Researcher: How does a nanobody grip a surface where greasy side chains on strands lie beside charged residues and a glycine-rich loop that offers mostly backbone? That is the problem posed by this site on immunity protein 51 of a polymorphic toxin system from Stackebrandtia.

The target sequence is MTDTSQNKGFTHVKMVTGGHGSSIILSAGGPADAHLAGVFAEFGLEGSGYDWQSAVAGRLALDGTGVPDGVAFDSEAGMFCAYGSDTSGLLRIGAVVEGRLADAESLRAALTEVREKDLWAD

The starting nanobody is QVQLVESGGGLVQAGGSLRLSCAASRSTGIVFLMGWYRQAPGKQRELVADIILGGRTYYADSVKGRFTIARDNAKNTAYLQMNSLKPEDTAVYYCNATLVGDGLEDLWGQGTQVTVSS

Modeller: Every structure and binding effect here is computed, and none is measured. Numbering runs sequentially along each chain, without an antibody scheme. The target's strands present V16, I25, M79, C81 and Y83, and its loops supply G19, H20, D74 and E76. Each design mutates the incumbent, the best nanobody so far, and is compared with it.

Researcher: Take G54A in CDR2, where the glycine only grazes the target's D74.

Modeller: Predicted affinity is about the same, so the starting design stays. A54 rests against D74 and makes a backbone hydrogen bond to it, while the binder's L33 loses the target's H20. The gain and loss may cancel.

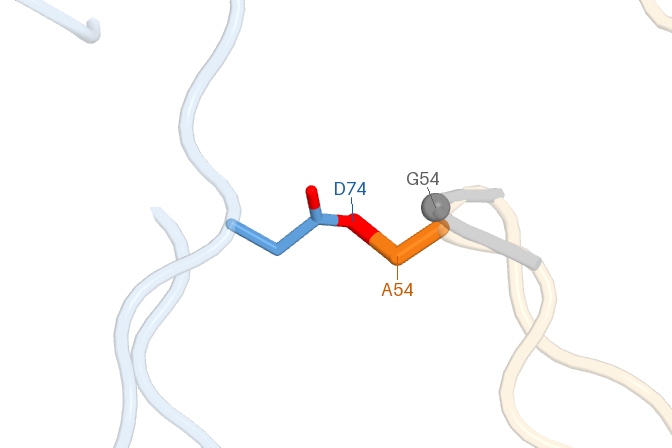
G54A beside the target's D74, with the old side chain gray, the new one orange and target residues blue. Only one of the repeated predictions is pictured each time, with dashes for its possible hydrogen bonds; the discussion ignores those that don't recur across predictions.

Researcher: What about R56I? That CDR2 arginine lies against the target's Y83.

Modeller: Predicted affinity is much higher, making this the incumbent. I56 keeps the Y83 contact, and the binder's D102 gains a backbone hydrogen bond to the target's K14, although the binder's L33 and D50 let go of H20. A compact hydrophobe probably suits the aromatic ring better than a flexible, charged chain that is costly to strip of water.

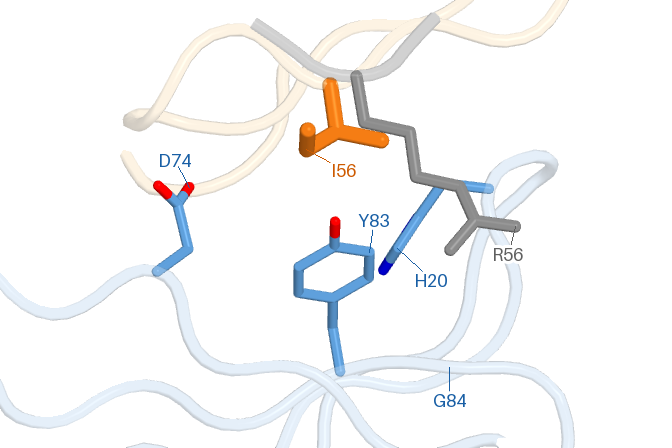
R56I with the target's H20, D74, Y83 and G84.

Researcher: D50 in CDR2 hydrogen-bonds to the backbone of the target's G19. What does D50N do?

Modeller: It leaves predicted affinity far lower, with no reliable binding arrangement, so D50 stays. Asparagine is similar in size but neutral, and trades an acceptor oxygen for a donor group. The loop's backbone may need the carboxylate.

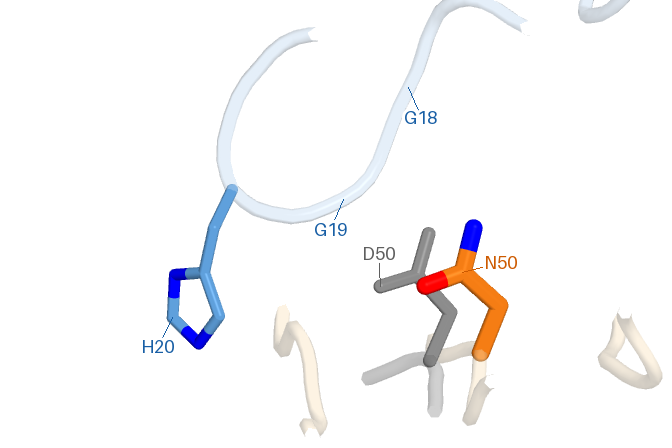
D50N near the target's G18, G19 and H20.

Researcher: And L33A, in CDR1? The leucine touches the target's V16.

Modeller: Predicted affinity is much lower, and L33 is kept. A33 meets the target's M1 instead, and contacts shift elsewhere: the binder's T98 leaves V16 and D102 loses its bond to K14. Alanine seems too short to hold the interface in register.

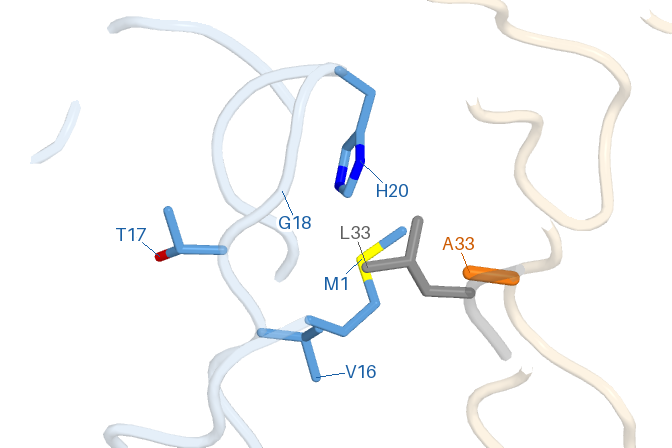
L33A with the target's M1, V16, T17, G18 and H20.

Researcher: Consider L53G and G55K in CDR2 with L104I in CDR3. L53 contacts the target's E76, G55 brushes D74, and L104 covers K14 and V16.

Modeller: Together they give far lower predicted affinity and are dropped. G53 makes no lasting contact, K55 forms a salt bridge with D74, and I104 touches K14 and I25 but not V16, which the binder's L33 also loses. Lost packing may outweigh the salt bridge, though no single mutation can be blamed.

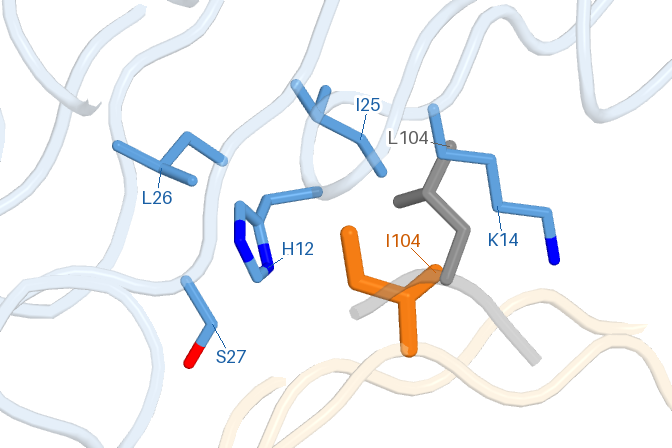
L104I with the target's H12, K14, I25, L26 and S27, the old binder overlaid on the new pose.

Researcher: How about I30F in CDR1 with G103K and D106N in CDR3? I30 touches the target's M79, G103 skims K14, and D106 has no consistent partner in the incumbent.

Modeller: This design has higher predicted affinity, and all three mutations carry forward. F30 reaches the target's I25 as well as M79, while K103 and N106 remain peripheral. Broader hydrophobic coverage is a plausible cause, but the charge changes could also contribute.

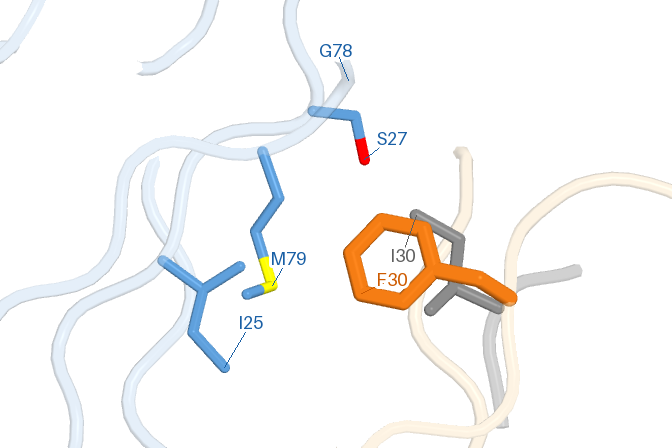
I30F with the target's I25, S27, G78 and M79.

Researcher: Now F30W, Y58V in CDR2 and T98I in CDR3. F30 lies on the target's I25 and M79, Y58 on G19, and T98 on V16.

Modeller: Predicted affinity is far lower, so the incumbent stands. No dependable complex emerges from which to read contacts. Larger side chains at 30 and 98 could crowd the strands, but the three effects cannot be separated.

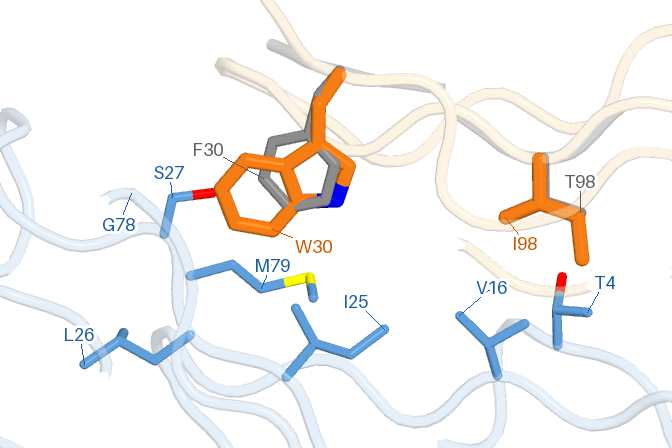
F30W and T98I overlaid on the earlier pose, with target residues including V16, I25 and M79.

Researcher: What of D50S, T98M and L104Q? D50 bonds to the target's G19, T98 touches V16, and L104 touches K14 and V16.

Modeller: The set is rejected with much lower predicted affinity, and its placement on the target is uncertain. Losing the carboxylate might be enough, given D50N, though extra bulk and polarity around V16 may also hurt.

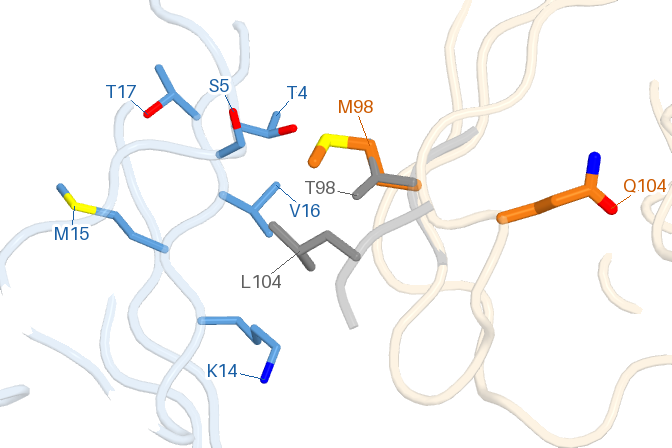
L104Q and T98M overlaid on the earlier pose, with target residues including K14, M15 and V16.

Researcher: Suppose F30E replaces the ring that covers the target's I25 and M79.

Modeller: Then predicted affinity is lower, and F30 stays. E30 still touches M79 but loses I25 and sits near the target's E76. The binder's V100 gains M79 as L53 loses it. Repulsion between the acids and reduced hydrophobic cover probably both count.

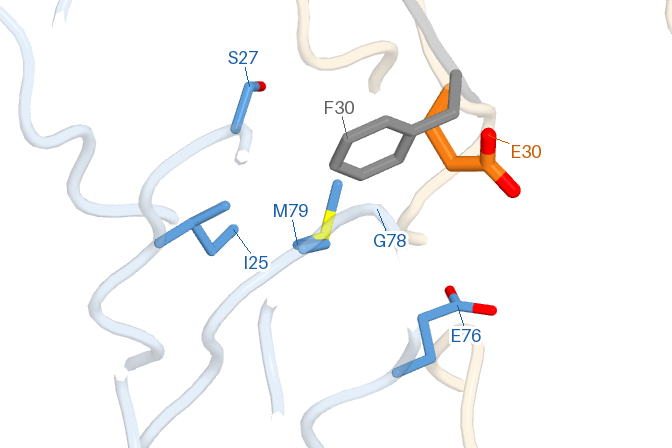
F30E with the target's I25, S27, E76, G78 and M79.

Researcher: How does D50N fare in this incumbent, where the aspartate still bonds to the target's G19?

Modeller: Predicted affinity is again far lower, with no trustworthy pose, and it is discarded. The mutations gained since apparently cannot substitute for the aspartate.

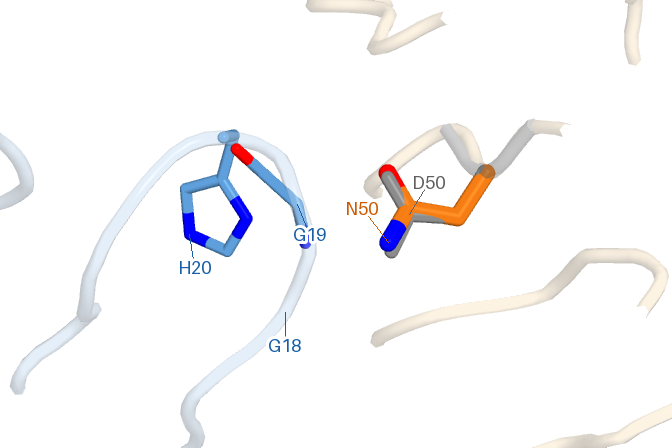
D50N overlaid on the earlier pose, by the target's G18, G19 and H20.

Researcher: I52 in CDR2 leans on the target's H20. What happens with I52T?

Modeller: A new incumbent results, with higher predicted affinity. T52 keeps the H20 contact, and the binder's I56 now reaches the target's H20 and D74. The smaller, more polar threonine may suit the histidine and let its neighbour settle closer.

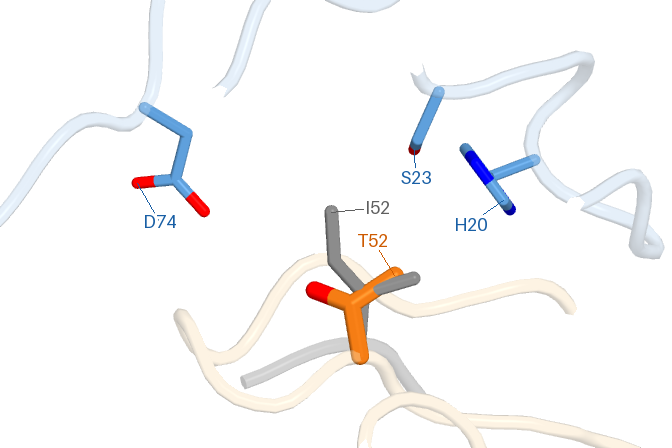
I52T with the target's H20, S23 and D74.

Researcher: What about L33S, at the leucine resting on the target's V16?

Modeller: Predicted affinity is much lower, so leucine remains. S33 hardly reaches V16, the binder's I56 loses H20, and D102 loses its bond to K14. Like alanine, serine probably leaves the space beside the valine unfilled.

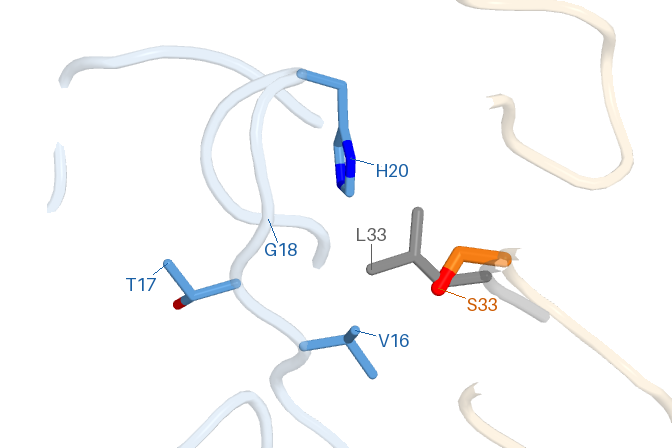
L33S with the target's V16, T17, G18 and H20.

Researcher: And L33Y, at that same contact with the target's V16?

Modeller: Tyrosine also gives far lower predicted affinity and is not kept. Yet Y33 touches the target's V16, T17, G18 and H20, and hydrogen-bonds to H20. Those contacts do not explain the drop. With smaller and larger replacements both faring poorly, leucine's particular shape seems to matter.

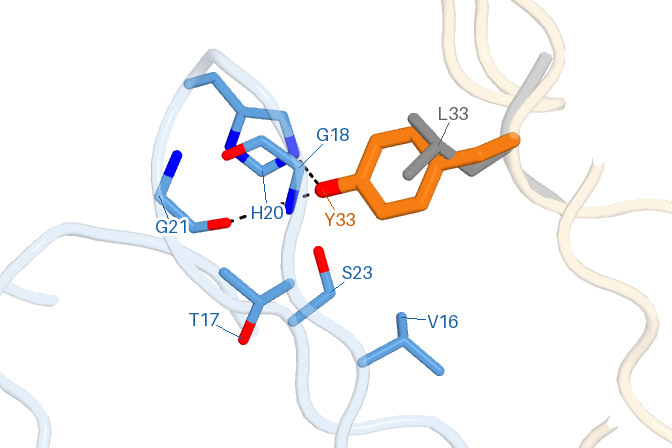
L33Y with the target's V16, T17, G18, H20, G21 and S23.

Researcher: Take F32M in CDR1 with L53R and Y58F. F32 spans the target's V16, S23, I25, M79 and C81, L53 now touches M79, and Y58 touches G19.

Modeller: Predicted affinity is lower, leaving the incumbent in place. M32 retains only I25 and M79, R53 forms a salt bridge with the target's E76, and F58 keeps G19. The binder's L104 also loses V16. Losing the broad ring at 32 is a likely cost, though this design does not isolate it.

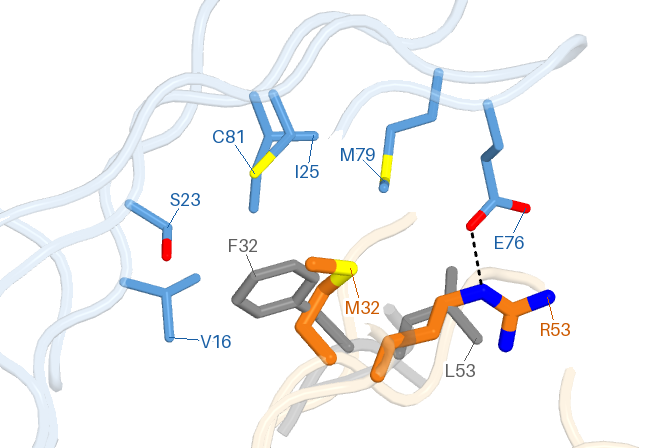
F32M and L53R with the target's V16, S23, I25, E76, M79 and C81.

Researcher: With T52 nearby, what does D50N do? D50 still holds the backbone of the target's G19.

Modeller: Once more predicted affinity is far lower and no convincing complex forms, so D50 is retained. The same result in different backgrounds strengthens the case for the carboxylate.

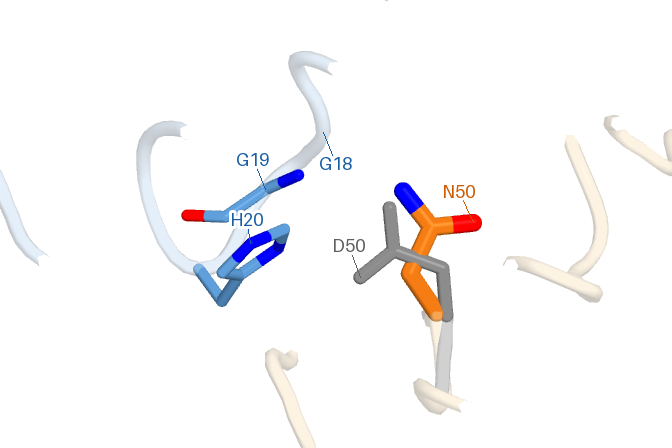
D50N overlaid on the earlier pose, beside the target's G18, G19 and H20.

Researcher: Consider Y58G, T98V and K103T. Y58 contacts the target's G19, T98 contacts V16, and K103 just brushes K14.

Modeller: Predicted affinity is essentially unchanged, as is the incumbent. V98 keeps V16, while G58 and T103 make only glancing contacts. The binder's D50 nestles against G18 and G19, and L33 regains H20, but I56 loses D74. Valine closely matches threonine's shape, and the side chains at 58 and 103 look dispensable, unless opposing effects cancel.

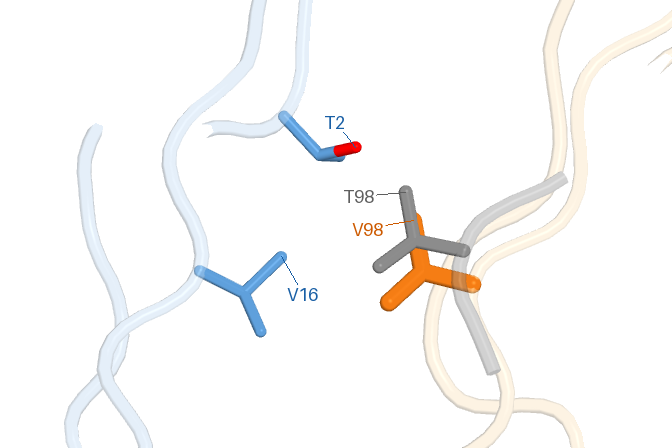
T98V with the target's T2 and V16.

Researcher: What does T98L do alone, where the threonine meets the target's V16?

Modeller: It makes predicted affinity much lower, and T98 stays. L98 still touches V16, but the binder's F32 and L33 both lose it, and new contacts appear with the target's M1 and D3. Leucine probably crowds out its neighbours, which would fit the poor designs containing isoleucine or methionine here and the tolerated one containing valine.

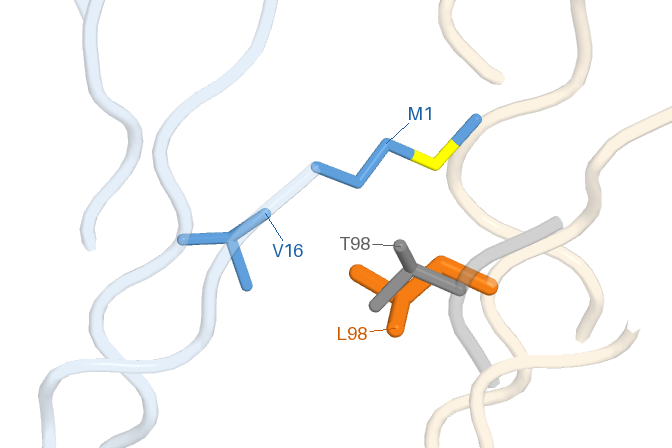
T98L with the target's M1 and V16.

Researcher: Which design comes out best overall?

Modeller: The one carrying I30F, I52T, R56I, G103K and D106N. Its modelled interface is confident, and its predicted affinity is far higher than the starting nanobody's.

Its sequence is QVQLVESGGGLVQAGGSLRLSCAASRSTGFVFLMGWYRQAPGKQRELVADITLGGITYYADSVKGRFTIARDNAKNTAYLQMNSLKPEDTAVYYCNATLVGDKLENLWGQGTQVTVSS

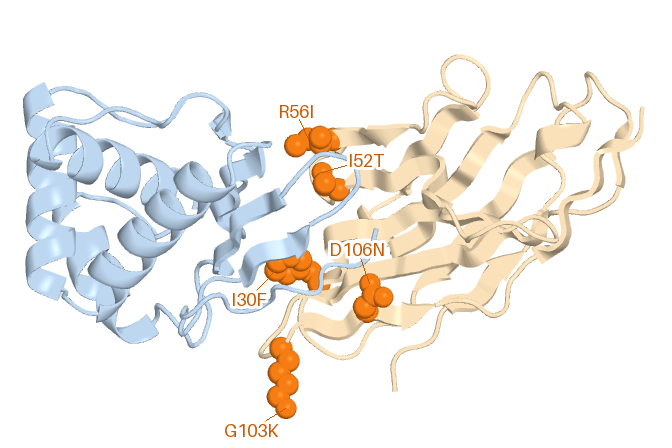
The whole final complex, with the target pale blue, the binder pale orange and side chains that differ from the start as orange spheres.

Researcher: So what does this target want from a binder?

Modeller: The predictions favor closely fitted packing over the strands. The binder's F32 spans the hydrophobic patch, with F30 and L53 at the target's M79 and V100 at its K14 and I25. Around the target's V16, they favor leucine at binder position 33 and a small branched residue, threonine or perhaps valine, at 98, with L104 alongside.

At the target's glycine-rich loop, they favor aspartate at 50 to bond with the G19 backbone and threonine at 52 against H20. Isoleucine at 56 supplies a compact hydrophobe for the target's Y83.

They argue against replacing that aspartate, shrinking or enlarging residue 33, adding bulk at 98, or placing an acid at 30 near the target's E76. Extra salt bridges or hydrogen bonds did not raise predicted affinity in designs that also disturbed the fit around the target's V16.